# Side-chain requirements for a minibinder to a MerR-type helix-turn-helix protein

Target sequence: MSGYLIAEVAQRTGFSTSALRFYEQNGLVRPGRTPAGYRRYDDEHLETLAFIGRAKGFGLTLDEITELLGLLDQDQCAPVQHRLKDLVDTKIAEAEQRIAELSSFTDELRRVAATLDNHTPDGPCDDTCGCTTDTHPAIVTLSPANHPGVPDTTVS

Starting binder sequence: SLEKAFQKLRKAKGMNYKEIKQIKKEVKEILGPSAKVQTYVDMKDNIYLQLKYEGKIYLFPIAN

Folding the sequences together gives this model.
């Protein structure tokens, strides 16, 4: 009846020891204890941690992983697969939205680059040109188009 | 208000599990049921509170 101490579990799973303690605090894994009081993990705990690692790789939150583990405790495969499919579909939709936003941003940068290639100013930069010299660059700060400004963190 | 919710989420750093559950509840009370506040752990084991609200995702570190 061998067990693993937290340092060995961290090495085998790739989780940090602080992450392993965090998973215990959140009820995802309940290791045993040695007589000296150290956490002792068994092979079933390692299987649970492997599942957590895979779900984390899909971008699932701890709350979503906890829900899936709760369904696994009910020993019925179909509800777990259905819920996991729904969560993965949501992650796909979110990823597609981010791809679209990055594509739009990339297109805007290409338009700016084309503008800079079409015109090479000879004189000093002013507020009407789209560029500046290395000493006083007036480089357009590009961010995704958004109606109102994000709160400015200013230090005075 | 969103700013009030952000203030609570920023204070989560270093809090325990029960305190984090309370912050999640309070933020949902401030922003309404459309707000989703969850714990996210990244691939490097950094821990955040994740707020999804009005089509945007915000991350607030709560590491250690």
């Amino acid at each position: 009846m061998s067990g693993y101490l937290i340092a060995e579990v961290a090495q085998r799973t790739g989780f940090s020891t602080s992450a392993l303690r965090f998973y215990e605090q959140n009820g995802l894994v309940r290791p045993g204890r040695t007589p000296a009081g150290y956490r002792r993990y068994d092979d079933e705990h390692l299987e649970t941690l492997a599942f957590i690692g895979r779900a984390k790789g899909f971008g699932l939150t701890l709350d979503e992983i906890t829900e899936l583990l709760g369904l696994l405790d009910q020993d019925q495969c179909a509800p777990v697969q259905h819920r996991l499919k729904d969560l993965v579909d949501t992650k796909i939709a979110e990823a597609e939205q981010r791809i679209a936003e990055l594509s739009s941003f990339t297109d805007e940068l290409r338009r700016v680059a084309a503008t800079l290639d079409n015109h090479t100013p000879d004189g000093p930069c002013d507020d009407t040109c789209g560029c500046t010299t290395d000493t006083h660059p007036a480089i357009v700060t590009l961010s995704p188009a958004n109606h109102p400004g994000v709160p400015d963190t200013t230090v005075s | 208000s969103l700013e009030k919710a952000f203030q609570k989420l920023r204070k989560a750093k270093g809090m325990n599990y029960k305190e984090i559950k309370q912050i999640k509840k309070e933020v949902k009370e401030i922003l309404g049921p459309s707000a989703k506040v969850q714990t996210y752990v990244d691939m490097k084991d950094n821990i955040y509170l994740q707020l999804k609200y009005e089509g945007k995702i915000y991350l607030f570190p709560i590491a250690n």

The target was an HTH merR-type domain-containing protein from Acidimicrobiales, and the binder was a 64-residue miniprotein. All structures and binding outcomes described here were predicted computationally, and none was measured.

The site combined the nonpolar target residues F22 and L62 with polar and charged neighbours, including S16, K56, T61 and D63. In the starting complex, the binder's first strand ran along target residues 56–63, its second strand reached S16, A19 and F22, and its second helix met N26 and D63. Each step tested one or more mutations against the current lead, meaning the best design up to that point.

## 1. V37→H/D45→N/I47→L/N64→S

Together, V37→H/D45→N/I47→L/N64→S rendered the binder far less sticky toward the target in the prediction, and no reliable complex emerged. In the lead, D45 on the second strand hydrogen-bonded to target S16 and formed a salt bridge with target K56, while I47 rested against target F22. V37 and N64 only grazed the target. Asparagine lacks the charge needed for that bridge, a plausible cause, although no mutation was isolated.

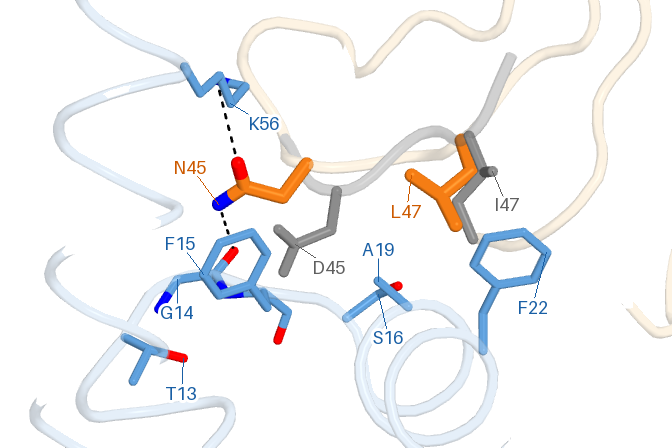
D45→N/I47→L beside target S16, A19, F22 and K56, with old side chains in gray, new ones in orange and target residues in blue. The close-ups each come from a single predicted structure, whose polar contacts are dashed; only those that persist from model to model count as bonds in the text.

## 2. K24→R/T39→V

In predicted binding, the K24→R/T39→V variant was impaired. R24 on the second helix kept the salt bridge to target D63. V39 on the first strand kept threonine's packing against target F22 and L62 and its hydrogen bonds involving the backbone. The pose shifted, and binder Y40 and D45 even gained packing, so the contacts did not explain the decline.

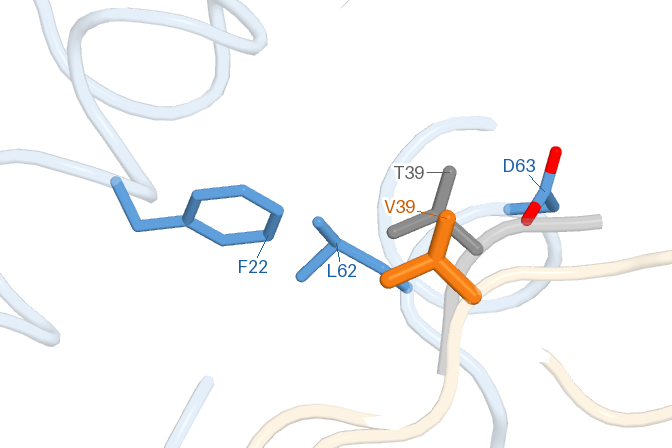
T39→V with target F22, L62 and D63.

## 3. Y40→L/I57→D

The next model carried Y40→L/I57→D, which appeared to impair binding severely and left the binder without a dependable placement. Y40 on the first strand had only brushed target G59, L60 and T61, and I57 on the third had no stable contact. Aspartate is poorly suited to β-strands, so the damage may have been to the binder's own sheet.

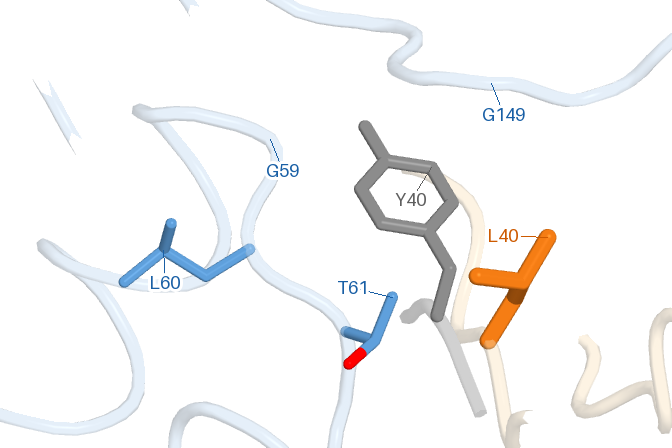
Y40→L near target G59, L60 and T61.

## 4. K24→M/Q38→M/K52→R/K56→M

When K24→M/Q38→M/K52→R/K56→M was evaluated, the result was a far looser predicted binder than the current lead, with no credible pose. Methionine could reproduce neither the salt bridge from K24 to target D63 nor the hydrogen bond from Q38 to target T61. K52 had paired with target E94, while the binder's own K56 had no persistent partner. The loss of polar groups may have mattered, but the effects could not be separated.

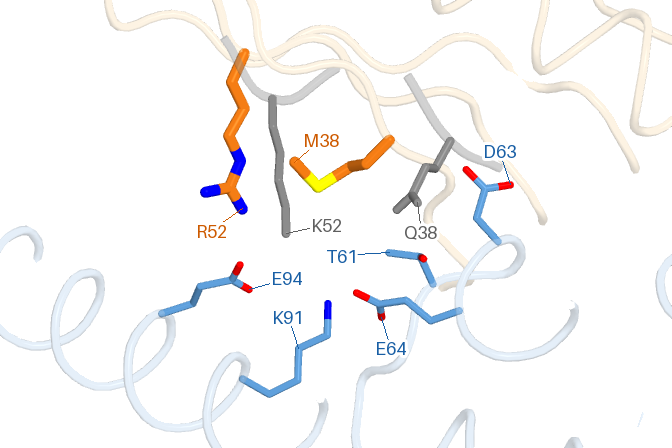
Q38→M/K52→R with target T61, D63, E64, K91 and E94.

## 5. M43→W/K52→R

Carrying M43→W/K52→R, the binder was expected to attach far less firmly, and its position became uncertain. M43, in the loop between the first two strands, had lain against target K56, where a rigid indole might not fit. K52 on the second strand had bridged to target E94 while close to the like-charged target K91. Arginine at 52 was shared with step 4, but was tested alone in neither.

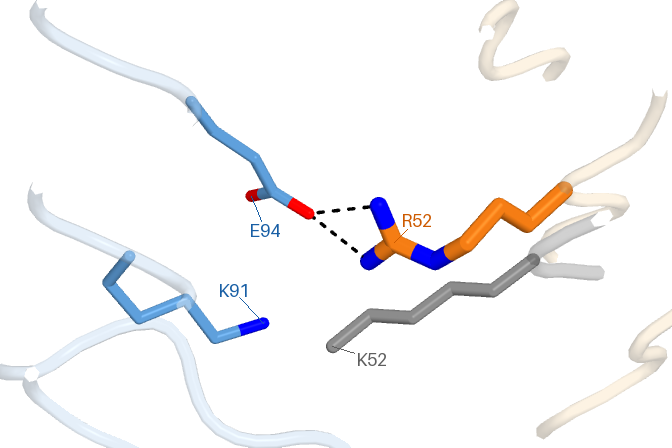
K52→R with target K91 and E94.

## 6. Y17→V/K56→Y

The pair Y17→V/K56→Y left the binder about as sticky as before in the model, and was not retained. On the second helix, position 17 exchanged packing on target N26 for packing on Q25. The new tyrosine on the third strand reached target N146, and binder Y40 settled against target G59. An aromatic ring at 17 thus seemed dispensable.

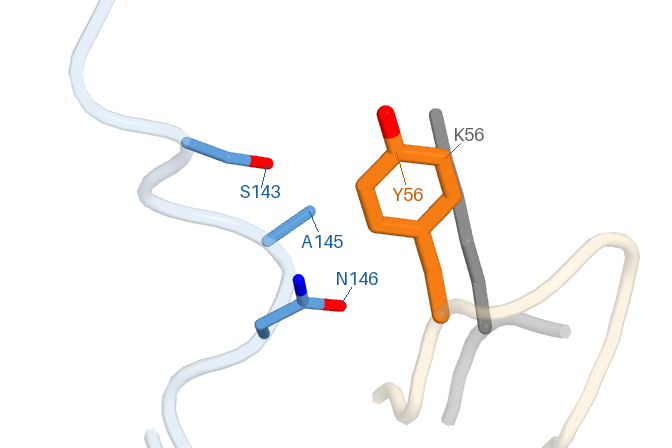
K56→Y near target S143, A145 and N146.

## 7. Y40→I/M43→Q/K52→H/I57→D

As computed, binding of the Y40→I/M43→Q/K52→H/I57→D variant was greatly impaired, and no trustworthy complex was obtained. Glutamine made the side chain lying on target K56 more polar, and histidine, being shorter and mostly neutral, was a poor substitute for the lysine paired with target E94. As in step 3, the ring at 40 was removed and aspartate entered at 57, so either could have been a common cause.

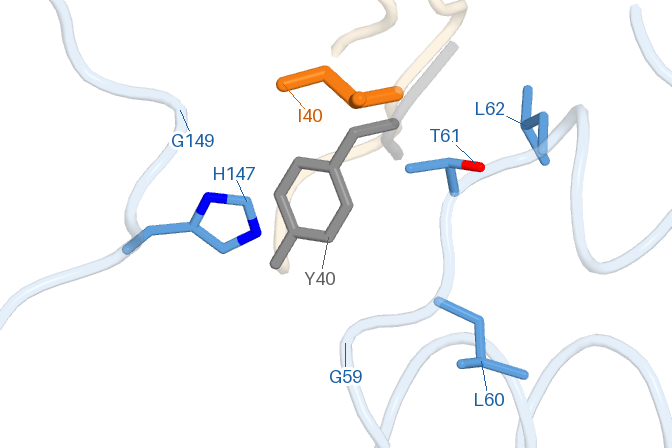
Y40→I near target G59, L60, T61 and L62.

## 8. Q50→M

Modelled alone, Q50→M appeared to weaken binding. Glutamine on the second strand had scarcely reached target T61, whereas methionine packed against it. The added contact did not account for the outcome, although a polar amide may be better suited to the surroundings of this threonine.

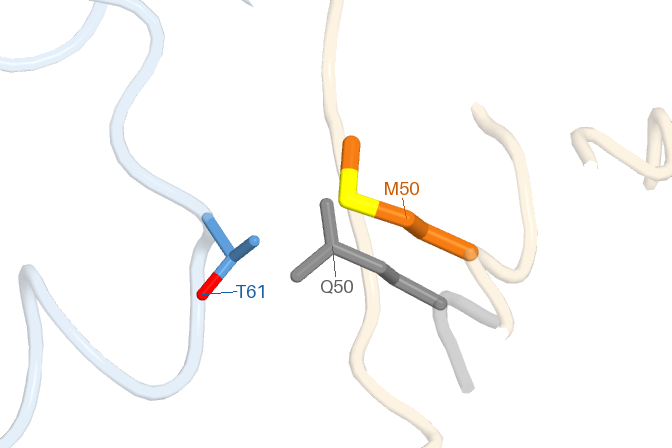
Q50→M beside target T61.

## 9. Y17→A/Q38→E/V41→A/I57→T

Evaluation of Y17→A/Q38→E/V41→A/I57→T gave a tighter predicted binder, which became the current lead. The pose shifted, and A41 on the first strand packed against target L62 as well as K56, the residue that valine had touched. E38 preserved the hydrogen bond to target T61 and the packing on T61 and D63, despite bringing negative charge near target E64. A17 only skimmed target Q25 and N26, and position 57 remained without a stable contact. The smaller residue at 41 may have let the strand sit closer, but the gain belonged to the set as a whole.

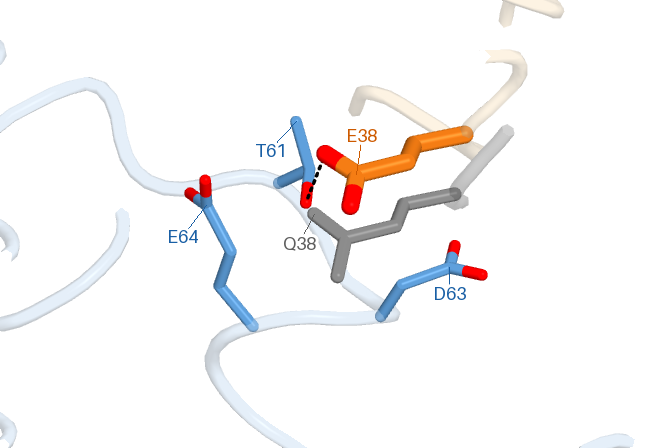
Q38→E with target T61, D63 and E64.

## 10. A63→Q

With A63→Q, the binder was predicted to attach about as firmly as before, and the lead was kept. Alanine at the end of the third strand had no lasting contact. In a shifted pose, the longer glutamine came just within reach of target S18, A19 and F22, apparently too lightly to matter.

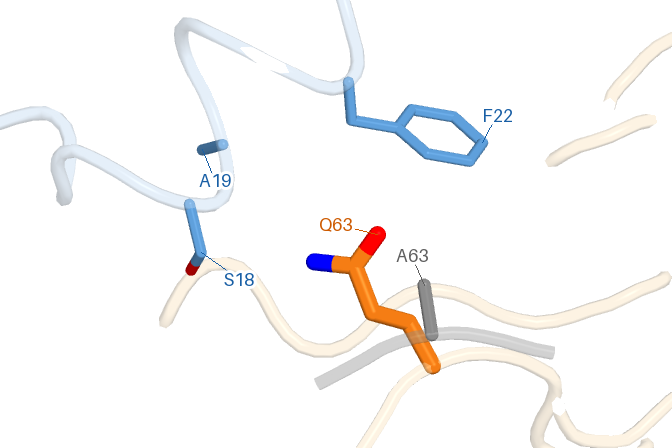
A63→Q near target S18, A19 and F22.

## 11. D42→E/Y48→E/L59→Y/P61→D

The combination D42→E/Y48→E/L59→Y/P61→D made the binder much less sticky in the prediction, and no convincing pose remained. D42 on the first strand had shared a backbone hydrogen bond with target K56, and L59 had packed on target P148. Y48 and P61 had no regular target contacts. Replacing them with acids may have disturbed the second and third strands, but the contacts offered no clear explanation.

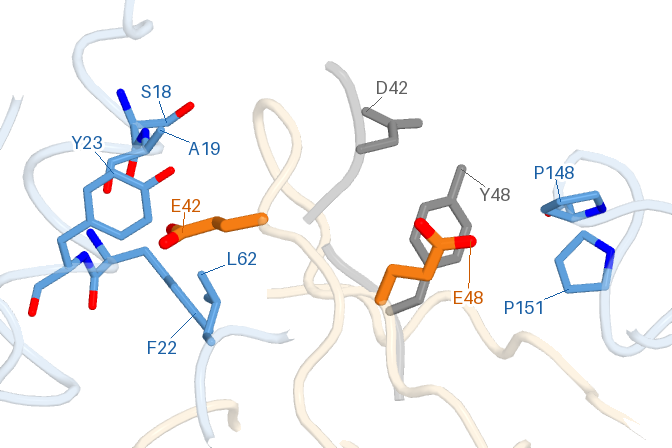
D42→E/Y48→E laid onto the earlier design's pose, with target S18, A19, F22, Y23 and L62.

## 12. Q7→E

In terms of predicted binding, the Q7→E variant was essentially unchanged and was not carried forward. Position 7 lay on the first helix, where neither residue engaged the target. Glutamate is well tolerated in helices, and its charge had no partner across the interface.

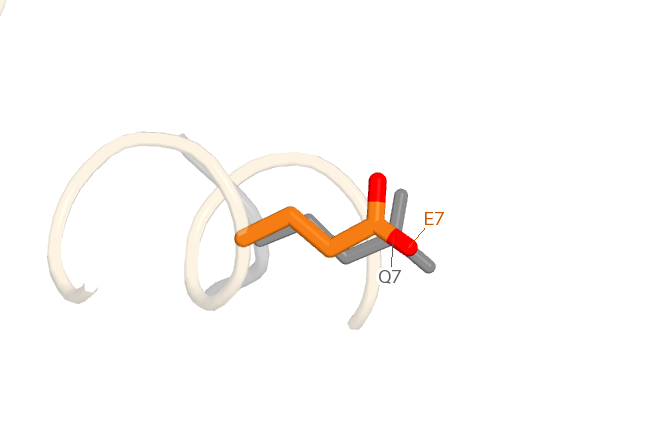
Q7→E, with no target residue close enough to be drawn.

## 13. L59→Y

The model of L59→Y suggested that binding was largely unaffected, so the lead stood. Packing by this third-strand position moved from target P148 to P151, and binder F60 picked up target V155. Both leucine and an aromatic ring can lie against proline, so the exchange may have been an even one. This also suggested that L59→Y alone had not caused the loss in step 11.

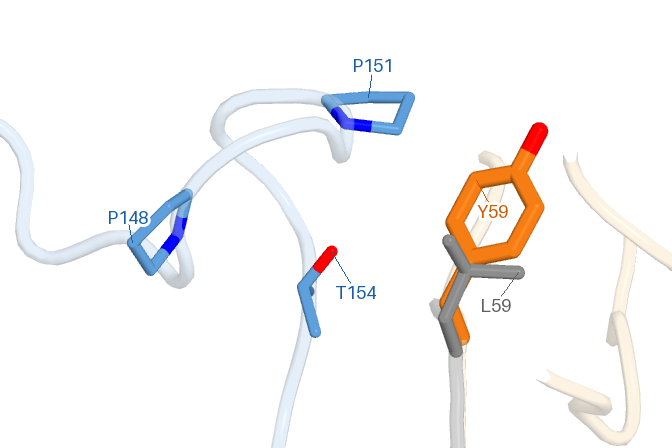
L59→Y near target P148, P151 and T154.

## 14. I23→T

Tested singly, I23→T produced a tighter predicted binder and was adopted into the current lead. Neither isoleucine nor threonine at this second-helix position made a sustained contact, so the interface did not explain the gain. The smaller, more polar residue may have adjusted how the helix sat, and with it the neighbouring binder K24.

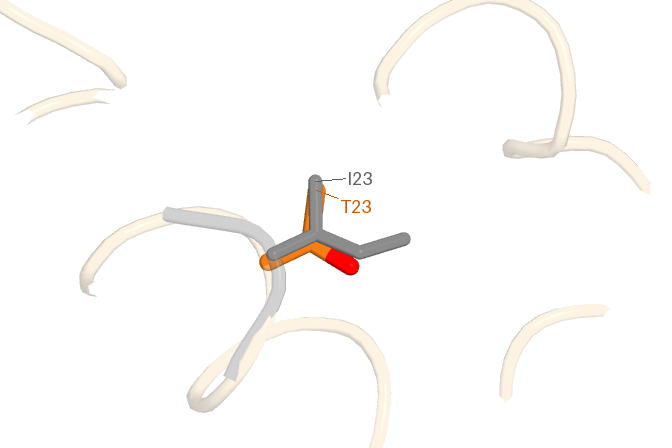
I23→T, with no target residue near enough to be shown.

## 15. T39→P

Bearing T39→P, the binder was expected to hold the target far less firmly, and it could no longer be placed reliably. T39 had packed against target F22 and L62, paired backbone to backbone with L62, and made a further backbone hydrogen bond with target D63. Proline has no amide hydrogen to donate and distorts β-strands, so it most likely broke this pairing.

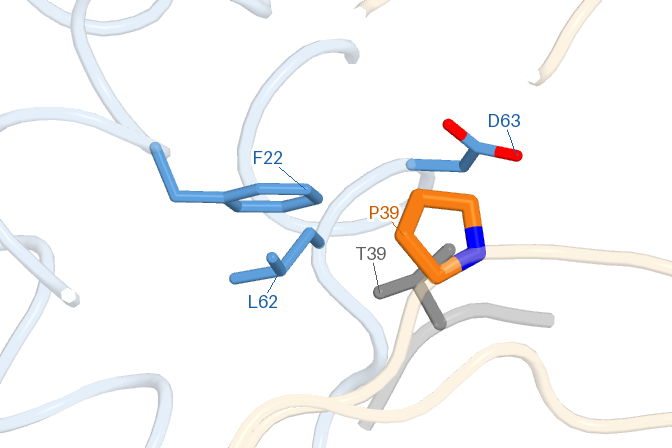
T39→P with target F22, L62 and D63.

## 16. E38→L/A41→S/L59→R/N64→M

Introducing E38→L/A41→S/L59→R/N64→M rendered the modelled binder far less sticky. L38 still packed on target T61 and D63 and removed the repulsion from the nearby acids, but lost the hydrogen bond to T61. M64 gave up a backbone hydrogen bond with target S18. S41 gained a hydrogen bond to target K56, and R59 a backbone pairing with target V155.

The pose also shifted, costing the binder the K36 salt bridge to target E64, the Y40 packing on target T61 and the D45 hydrogen bond to target S16. The new bonds apparently did not compensate for the disturbance of the main site.

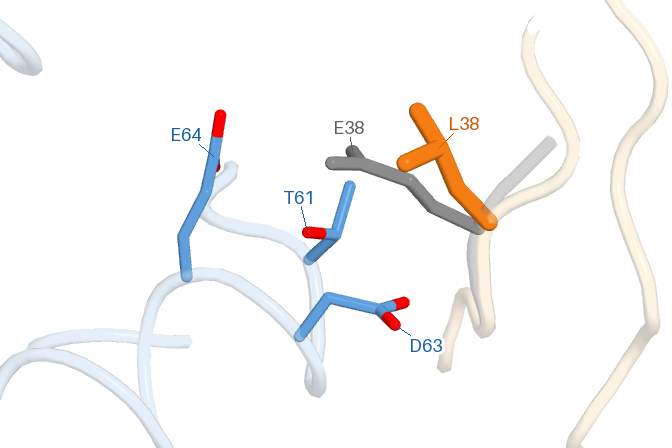
E38→L with target T61, D63 and E64.

## 17. Y58→I/A63→Q

Predicted binding of the Y58→I/A63→Q variant was improved, and it became the current lead. On the third strand, Y58 had brushed target A145, N146, H147 and V150, whereas isoleucine made no consistent contact. Q63 now hydrogen-bonded to the backbone of target S18 and packed against target F22. Because A63→Q alone had been neutral in step 10, its firmer contacts may have depended on Y58→I or on the intervening I23→T.

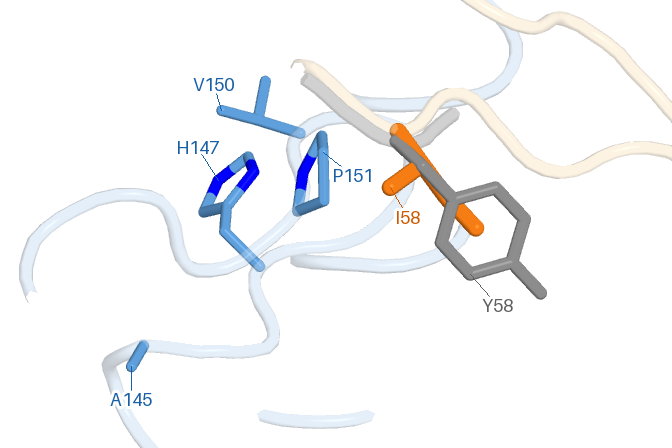
Y58→I near target A145, H147, V150 and P151.

## 18. K36→E/E38→P/T39→P/N64→R

When modelled, K36→E/E38→P/T39→P/N64→R appeared to impair binding drastically, leaving no well-defined complex. Consecutive prolines replaced the first-strand residues that had bonded to target T61, L62 and D63. Position 36, in light contact with target E64, took on the same charge as that residue, and N64 had only grazed target S18. Given step 15, T39→P was probably sufficient for the loss.

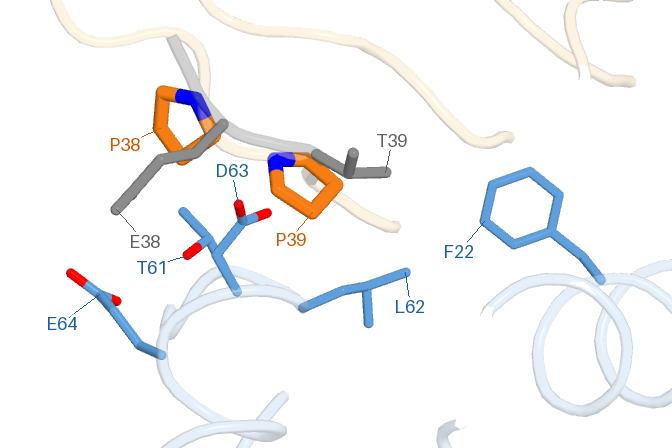
E38→P/T39→P laid onto the earlier design's pose, with target F22, T61, L62, D63 and E64.

## 19. A17→L/D45→Q/I47→V/I58→R

The variant A17→L/D45→Q/I47→V/I58→R was a looser predicted binder than the current lead. D45 had packed on target F15, S16 and A19, hydrogen-bonded to S16 and formed a salt bridge with target K56. Glutamine kept the A19 packing but otherwise offered only hydrogen bonds to target Y23 and K56. V47 still met target F22, while L17 merely skimmed target Q25 and N26, and R58 target D152.

Elsewhere, binder I20 and T39 lost target F22, A41 lost target K56, and binder K36 approached the like-charged target R83, although Y40 gained packing on target G59. As in step 1, removing the carboxylate at 45 was a plausible but unisolated cause.

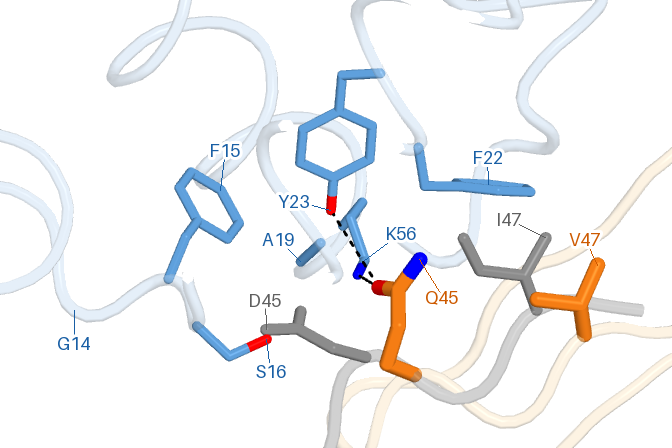
D45→Q/I47→V with target F15, S16, A19, F22, Y23 and K56.

## What the target asks of a binder

The best design was the lead from step 17, which carried Y17→A/I23→T/Q38→E/V41→A/I57→T/Y58→I/A63→Q. It was predicted to bind far better than the starting design, with a confidently modelled interface.

Final binder sequence: SLEKAFQKLRKAKGMNAKEIKQTKKEVKEILGPSAKVETYADMKDNIYLQLKYEGKTILFPIQN

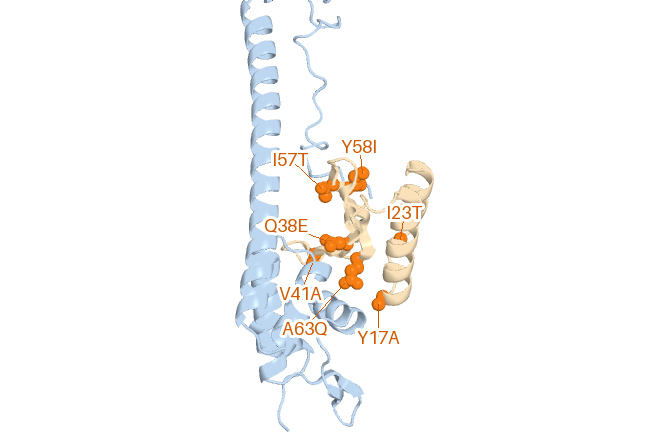
The whole final complex, with the target in pale blue, the binder in pale orange and side chains that differ from the start as orange spheres.

The predictions favoured an intact first strand paired with target L62, with threonine at binder position 39. They also favoured a hydrogen-bonding side chain at 38 for target T61, and a small residue at 41 against target K56 and L62. Target F22 was covered by binder I20, T39, I47 and Q63, whose amide could also reach the backbone of target S18. On the third strand, T57 and L59 rested against target P151.

Around this core, the preferred designs kept aspartate at 45 for target S16 and K56, lysine at 24 for target D63, lysine at 52 for target E94, and methionine at 43 against target K56. These preferences were inferred from combined mutations and remained tentative. Threonine at 23 was favoured on its own, despite lying outside the interface.

The predictions argued most clearly against proline at 39, and less strongly against methionine at 50. Variants that neutralised position 45, put methionine or leucine at 38, replaced Y40 or introduced aspartate at 57 also fared poorly, though always alongside other mutations. Extra contacts with the target's C-terminal stretch brought no evident predicted benefit by themselves.